Q: The target is a clan AA aspartic protease from Pedobacter.

Target sequence: MRTIAVPLTLINLQDDGFHLLVEIVVFGKKCFAVLDTGASRSVFDMALIKNNISELAYSEETQATTLFATSSTIQATIPKIKMGRLIIHDYETVALDLESVNQAYDQMGHPMIAGIIGSDVLLKYQAVINYNKLKLFLYSE

Starting minibinder: QKKYSADEVIELLKEAFKKKGLPFPSSFTAEEVKELVENGRVVSIAMVFFLARNPERLEVVEEARKKLQ

Predicted starting complex, target first:
Amino acid sequence: MRTIAVPLTLINLQDDGFHLLVEIVVFGKKCFAVLDTGASRSVFDMALIKNNISELAYSEETQATTLFATSSTIQATIPKIKMGRLIIHDYETVALDLESVNQAYDQMGHPMIAGIIGSDVLLKYQAVINYNKLKLFLYSE
Amino acid sequence: QKKYSADEVIELLKEAFKKKGLPFPSSFTAEEVKELVENGRVVSIAMVFFLARNPERLEVVEEARKKLQ
Repeated sequence: MRTIAVPLTLINLQDDGFHLLVEIVVFGKKCFAVLDTGASRSVFDMALIKNNISELAYSEETQATTLFATSSTIQATIPKIKMGRLIIHDYETVALDLESVNQAYDQMGHPMIAGIIGSDVLLKYQAVINYNKLKLFLYSE
Repeated sequence: QKKYSADEVIELLKEAFKKKGLPFPSSFTAEEVKELVENGRVVSIAMVFFLARNPERLEVVEEARKKLQ
């Protein structure tokens, strides 16, 4: 089992409290996500999903690589999420529009986010959130 | 087609949450709720994280949106 350390950024959202940002790579692009231990699943920005999966949607190969808007939710499979050297393959996610969060973050001088990393990922990789060191520790096989 | 006031939209959403046994915070304004339900637009940080924290909440919102269409 290997220990992976990923840096965290603590941001102040004033009346909305403090959030922790983690660096991730998704769709080959370095970006940020919010760590949220209160979230049961991880979610990703709807525009990011639509912009990067739409070319895969006309493929008839697998549902894991296509975006379906067949009901009240948009569901997608993200092929690869990288957190440090940890790689998560074929993550099933729900898309959520994060434009309002990103506008507010940007106006406060904070990085924009690609998503929210929830407790499903954190539990699976035995996460330790160290506020003193501002690091996320993950354990992979 | 029937027009809905902001108060009617918030009542619709509160009823949908109640049917699922899910609490709905009173802190969201009627205008925030109307934007969410009618236009699918999340206009506050608190609303984003409220929806992200429990996937069933997003399903309830989408059910309410269908009733307005």

A: All structures and binding outcomes here are computed predictions, not measurements.

Q: The starting binder is our template. What happens with serine in place of both Val42 and Pro55?

A: The mutant ranks lower. Val42 made a backbone hydrogen bond to target Ser100, and Pro55 grazed target Ser40 and Arg41. The mutant cannot be placed reliably, so its contacts are unknown.

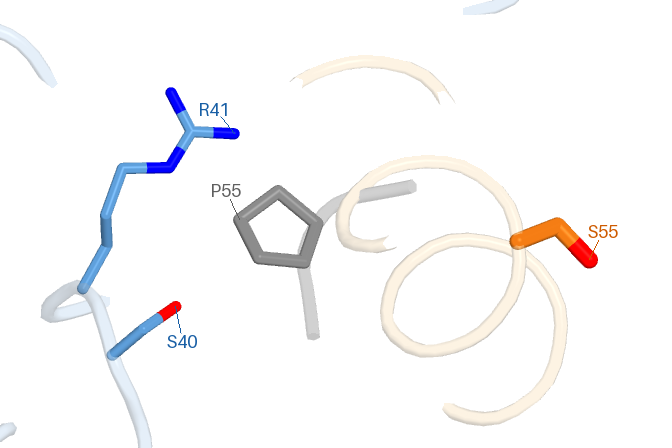
Serine in place of Pro55, overlaid on the template's pose by target Ser40 and Arg41, with the old side chain gray, the new orange and target residues blue. These views use one predicted model apiece and draw its polar contacts as dashes; the text goes by what most predictions agree on, which may be fewer bonds.

Q: And methionine in place of Ile45, with asparagine in place of Gln69?

A: Predicted affinity increases, and this becomes the template. Met45 keeps isoleucine's contacts with target Asp16, Val101 and Tyr105 and trades Ala104 for Leu13, while binder Ser44 gains a backbone hydrogen bond to target Ser100. A longer, flexible chain may suit this largely hydrophobic patch. Position 69 makes no lasting contact either way, though neither change is tested alone.

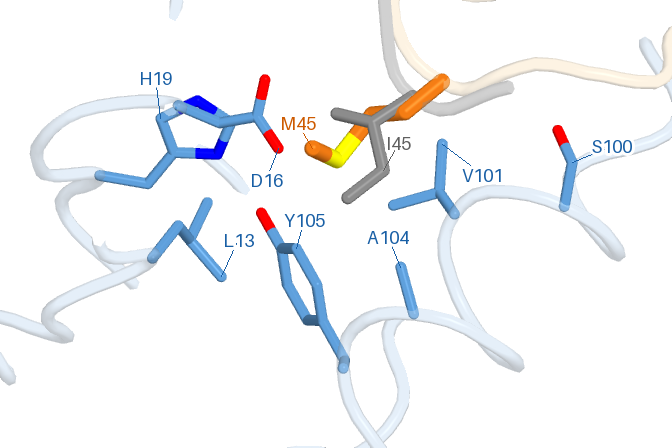
Methionine in place of Ile45, among target Leu13, Asp16, Val101 and Tyr105.

Q: What about tyrosine in place of Ser44 and aspartate in place of Arg53?

A: It ranks far lower, with no dependable pose. Arg53 lay against target Asp36, Gly38 and Ala39, forming a salt bridge with Asp36 and backbone hydrogen bonds with Ser40. Aspartate there would probably repel Asp36, and tyrosine may crowd the binder's loop.

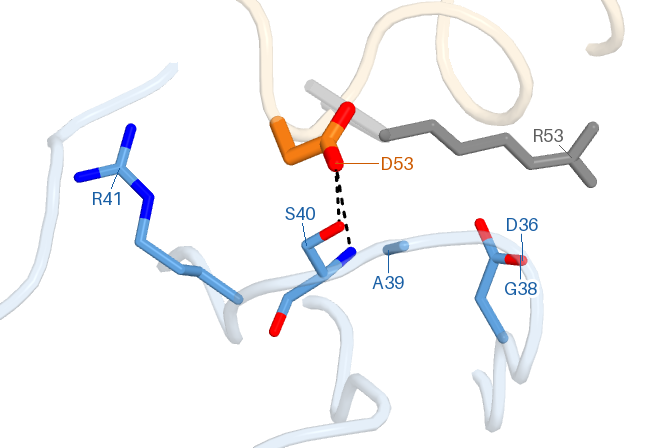
Aspartate in place of Arg53, near target Asp36 and Ser40.

Q: Isoleucine in place of Leu58 and asparagine in place of Glu62?

A: Predicted affinity is about the same, so the template stays. Ile58 still brushes target Val94 and Leu96, but no longer Thr73. Asn62 exchanges glutamate's hydrogen bond to target Ser72 for light contact with Ser72 and Thr73.

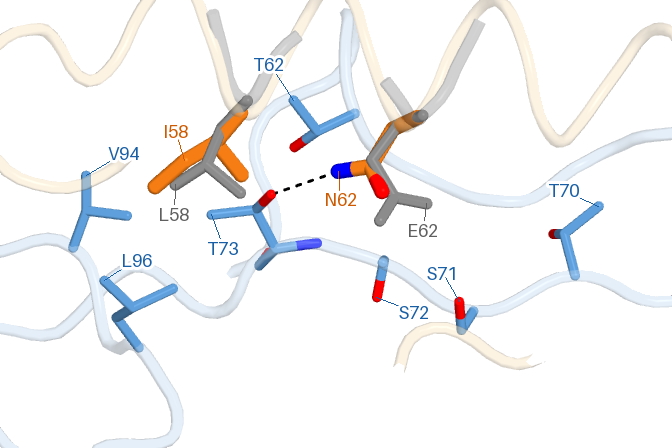
Isoleucine and asparagine in place of Leu58 and Glu62, near target Ser72, Thr73 and Leu96.

Q: Glutamate in place of Leu58 and glutamine in place of Glu62?

A: This is expected to be a weaker binder, and its placement is uncertain. Leu58 sat at the edge of target Val94 and Leu96, where a charge may be unwelcome. Glu62's bond to target Ser72 could also suffer.

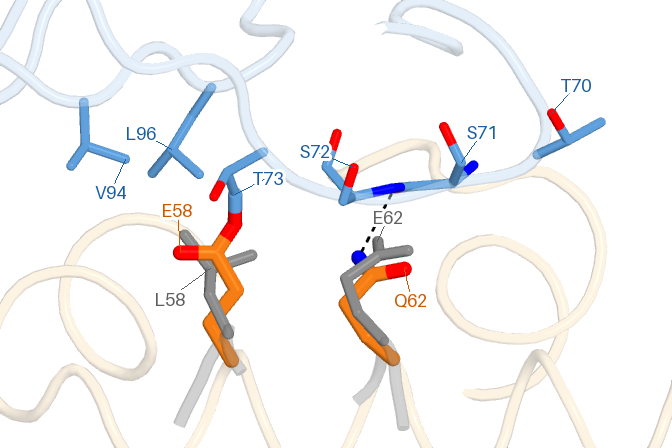
Glutamate and glutamine in place of Leu58 and Glu62, near target Ser72, Val94 and Leu96.

Q: How about leucine in place of Ser44 and arginine in place of Val48?

A: Predicted affinity decreases sharply, and no clear pose emerges. Val48 rested on target Val101, a nonpolar spot that seems ill suited to a long, charged chain. Leucine might also disturb the loop's bond to target Ser100.

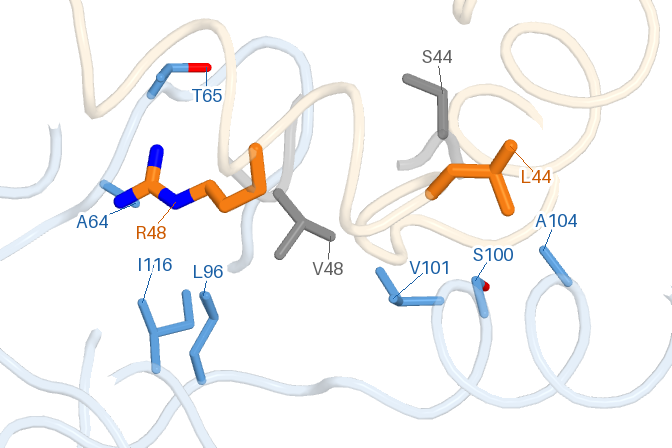
Leucine and arginine in place of Ser44 and Val48, near target Ser100 and Val101.

Q: Histidine in place of Ser44 and serine in place of Glu62?

A: The mutant ranks far lower. The original residues bonded to target Ser100 and Ser72, respectively, and the new contacts are unresolved. Perhaps position 44 has little room for a ring.

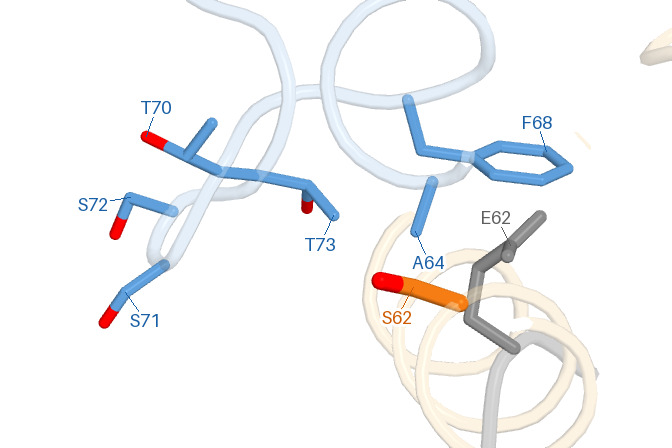
Serine in place of Glu62, near target Ser72 and Thr73.

Q: Leucine in place of Arg53 and isoleucine in place of Leu58?

A: A much weaker binder is expected, without a trustworthy pose. Leucine cannot form arginine's salt bridge to target Asp36. Since Ile58 was tolerated alongside Asn62, losing arginine is the likelier cause.

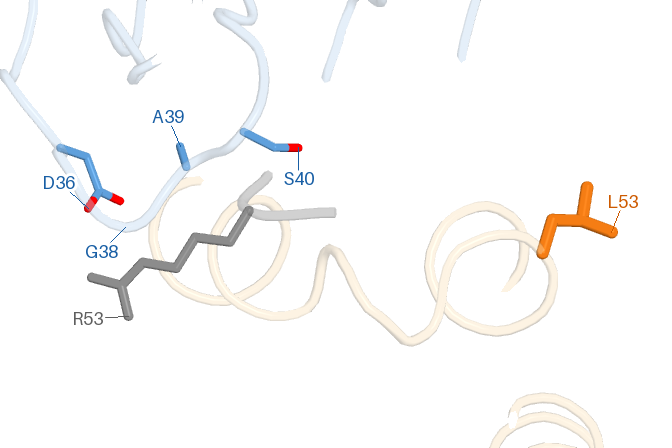
Leucine in place of Arg53, overlaid on the template's pose by target Asp36 and Ser40.

Q: What of phenylalanine in place of Val48 and glutamine in place of Glu62?

A: It ranks lower, and its position on the target is unclear. The ring may be too bulky where valine met target Val101, but Glu62, which bonded to target Ser72, is gone too.

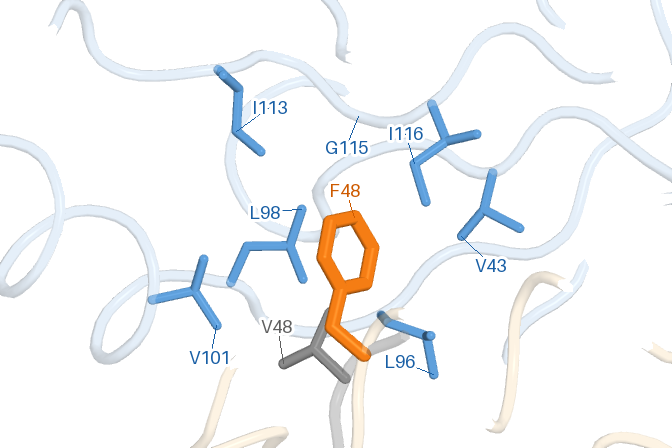
Phenylalanine in place of Val48, near target Leu98, Val101 and Ile116.

Q: Asparagine in place of Glu62 and arginine in place of Lys66?

A: This mutant ranks higher and becomes the template. Asn62 contacts target Ser71 and hydrogen-bonds to Thr73 instead of Ser72. Lys66 only skimmed target Phe68 and Ala69, whereas Arg66 meets target Glu60 and bonds to Ser71's backbone. Binder Glu59 gains hydrogen bonds to target Ser59 and Thr73, as does binder Arg65 to target Thr70's backbone. This wider polar network plausibly explains the pair's advantage.

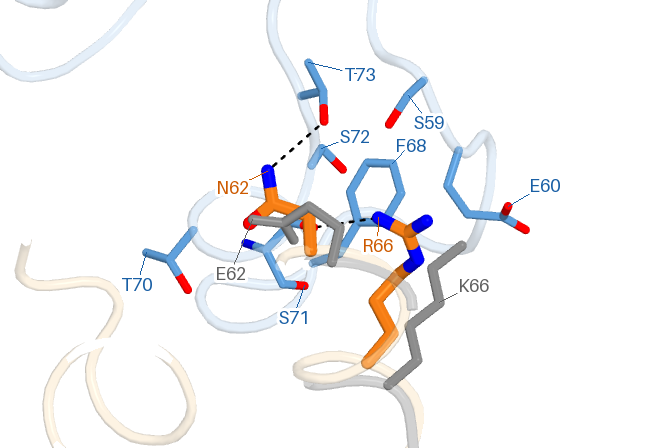
Asparagine and arginine in place of Glu62 and Lys66, near target Glu60, Ser71 and Thr73.

Q: Histidine in place of Asn62 and glutamine in place of Arg65?

A: Predicted affinity decreases. His62 leaves target Ser71 and Thr73 for Ile74, and Gln65 lacks arginine's hold on target Thr70 and Ser71. Binder Glu59 and Arg66 lose their hydrogen bonds too, suggesting an interdependent network.

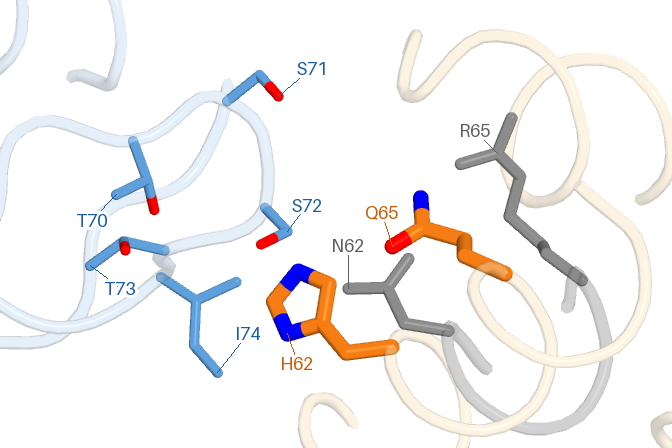
Histidine and glutamine in place of Asn62 and Arg65, along target Thr70 to Ile74.

Q: And isoleucine in place of Leu58, with tyrosine in place of Arg65?

A: That ranks lower. Leu58 nestled against target Thr73 and Leu96, whereas Ile58 meets Val94. Tyr65 finds no stable partner, giving up the bond to target Thr70, and binder Glu59 loses its bonds. A new contact between binder Ala52 and target Val43 apparently cannot compensate.

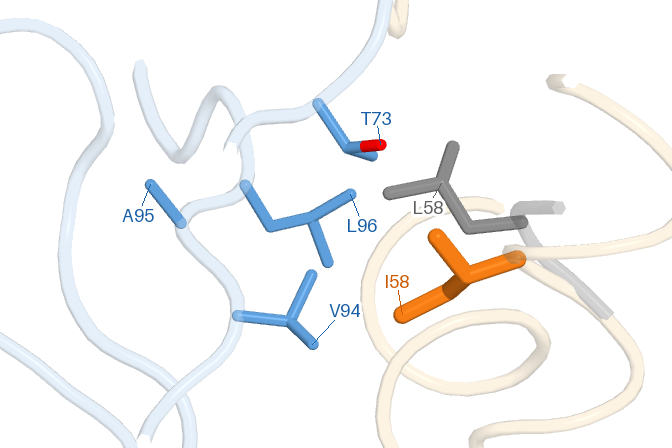
Isoleucine in place of Leu58, near target Thr73, Val94 and Leu96.

Q: Lysine in place of both Asn62 and Arg66?

A: It is expected to be a weaker binder. Lys62 merely grazes target Thr73, where asparagine bonded, and Lys66 lets go of target Glu60 and Ser71. The binder shifts and loses its bonds to target Ser100, so positive charge alone seems insufficient here.

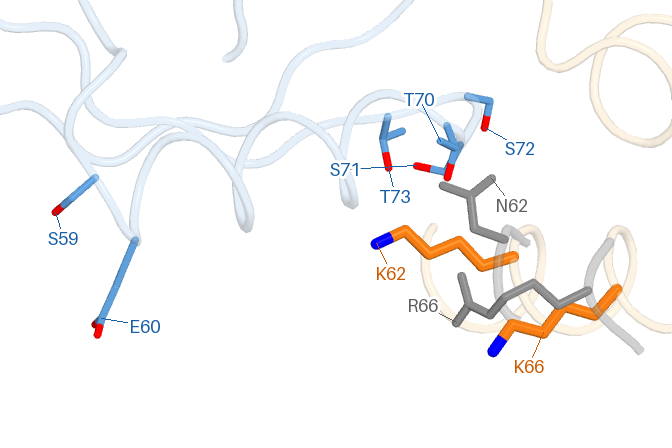
Lysines in place of Asn62 and Arg66, near target Glu60, Ser71 and Thr73.

Q: Valine in place of Arg53 and isoleucine in place of Pro55?

A: Predicted affinity decreases greatly, leaving no reliable pose. Valine has no charge to pair with target Asp36. Pro55 leaned on target Arg41, and its rigid ring may also help start its helix.

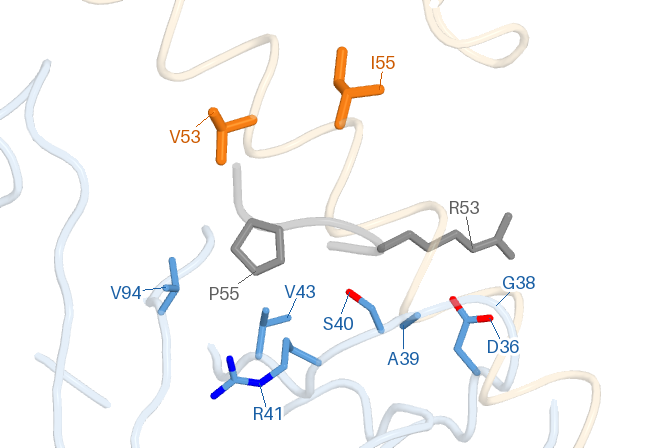
Valine and isoleucine in place of Arg53 and Pro55, overlaid on the template's pose by target Asp36 and Arg41.

Q: How about alanine in place of Met45 and threonine in place of Val48?

A: The mutant ranks far lower. Ala45 retains target Val101 but loses Leu13, Asp16 and Tyr105. Thr48 keeps target Val101 and adds Leu98, bringing a hydroxyl among nonpolar groups. Binder Leu51 leaves target Leu96, and binder Glu59's bonds disappear. Poorer hydrophobic packing is a likely cause.

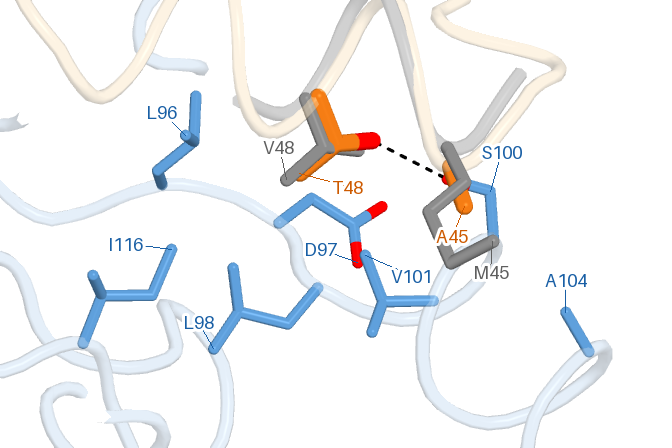
Alanine and threonine in place of Met45 and Val48, near target Leu98 and Val101.

Q: Lysine in place of the binder's Arg41 and proline in place of Val42?

A: A stronger binder is expected, and it becomes the template. Where arginine had no regular partner, Lys41 forms a salt bridge with target Glu99. Pro42 keeps the backbone bond to target Ser100 and adds contact with Asp97, perhaps stiffening the loop. Binder Met45 also reaches target Ala104. These gains seem to outweigh lost contacts with target Ser59 and Ser71.

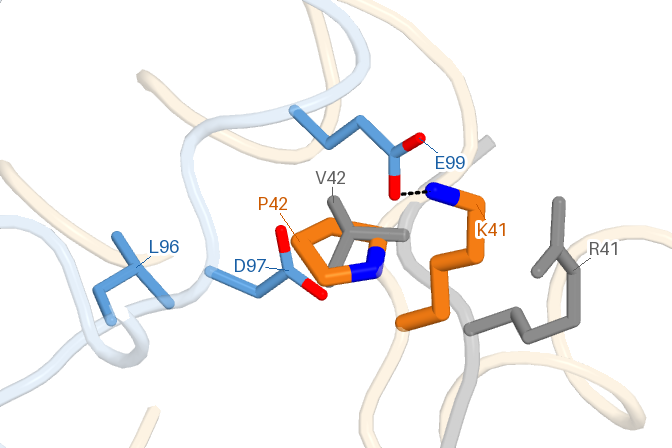
Lysine and proline in place of binder Arg41 and Val42, near target Asp97 and Glu99.

Q: Asparagine in place of Lys41 and threonine in place of Ser44?

A: It ranks far lower and cannot be positioned with confidence. Neutral asparagine cannot keep the salt bridge to target Glu99, and threonine's branch may distort the loop where serine bonded to target Ser100.

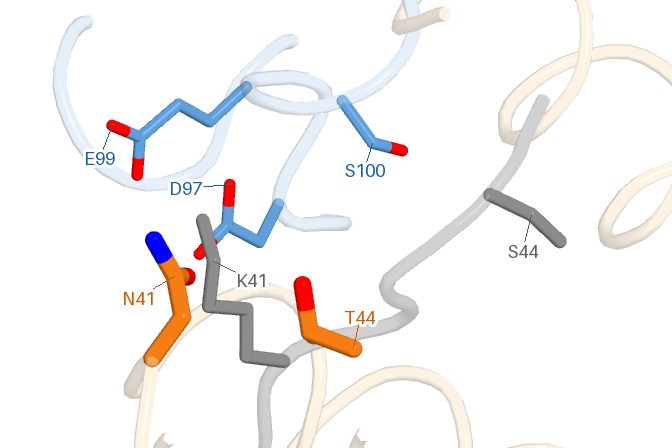
Asparagine and threonine in place of Lys41 and Ser44, overlaid on the template's pose by target Glu99 and Ser100.

Q: Lysine in place of both Arg53 and Asn62?

A: Predicted affinity decreases steeply. Lys53 keeps a backbone bond to target Ser40 but loses Asp36, Gly38 and Ala39. Lys62 touches target Thr73 without asparagine's hydrogen bond, and the loop's bonds to target Ser100 vanish. Arginine's flat, forked tip may matter beyond its charge, although Lys62 could share the blame.

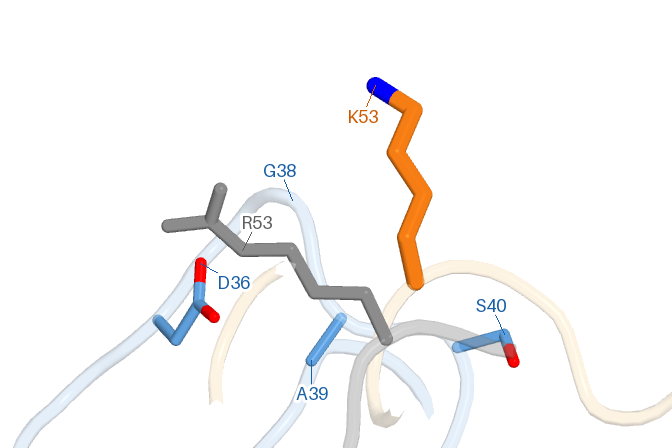
Lysine in place of Arg53, near target Asp36, Gly38, Ala39 and Ser40.

Q: Which design is best overall?

A: The template carrying Lys41, Pro42, Met45, Asn62, Arg66 and Asn69. It ranks far higher than the start, with a confidently predicted interface.

Its sequence: QKKYSADEVIELLKEAFKKKGLPFPSSFTAEEVKELVENGKPVSMAMVFFLARNPERLEVVNEARRKLN

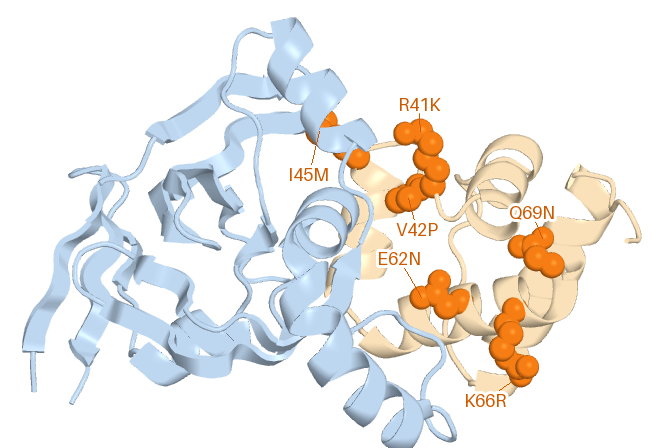
The final complex, with the target pale blue, the binder pale orange and side chains that differ from the start as orange spheres.

Q: What does this target want from a binder?

A: The predictions favor a hydrophobic center: long, flexible Met45 against target Leu13, Val101 and Tyr105, and compact Val48 on target Val101. Binder Phe49, never varied, covers target His19, Val34 and Ile116, while binder Leu51 and Leu58 meet target Leu96. Alongside, they favor Arg53 paired with target Asp36.

At the edges, they favor a loop with Lys41 facing target Glu99 and Pro42 and Ser44 bonding to target Ser100, plus polar Glu59 and Asn62 along target Ser72 and Thr73.

Because changes come in pairs, individual preferences are inferences. Still, the predictions argue against replacing Arg53, even with lysine, enlarging Ser44, shrinking Met45, putting bulk or polarity at position 48, or giving up the arginines at 65 and 66.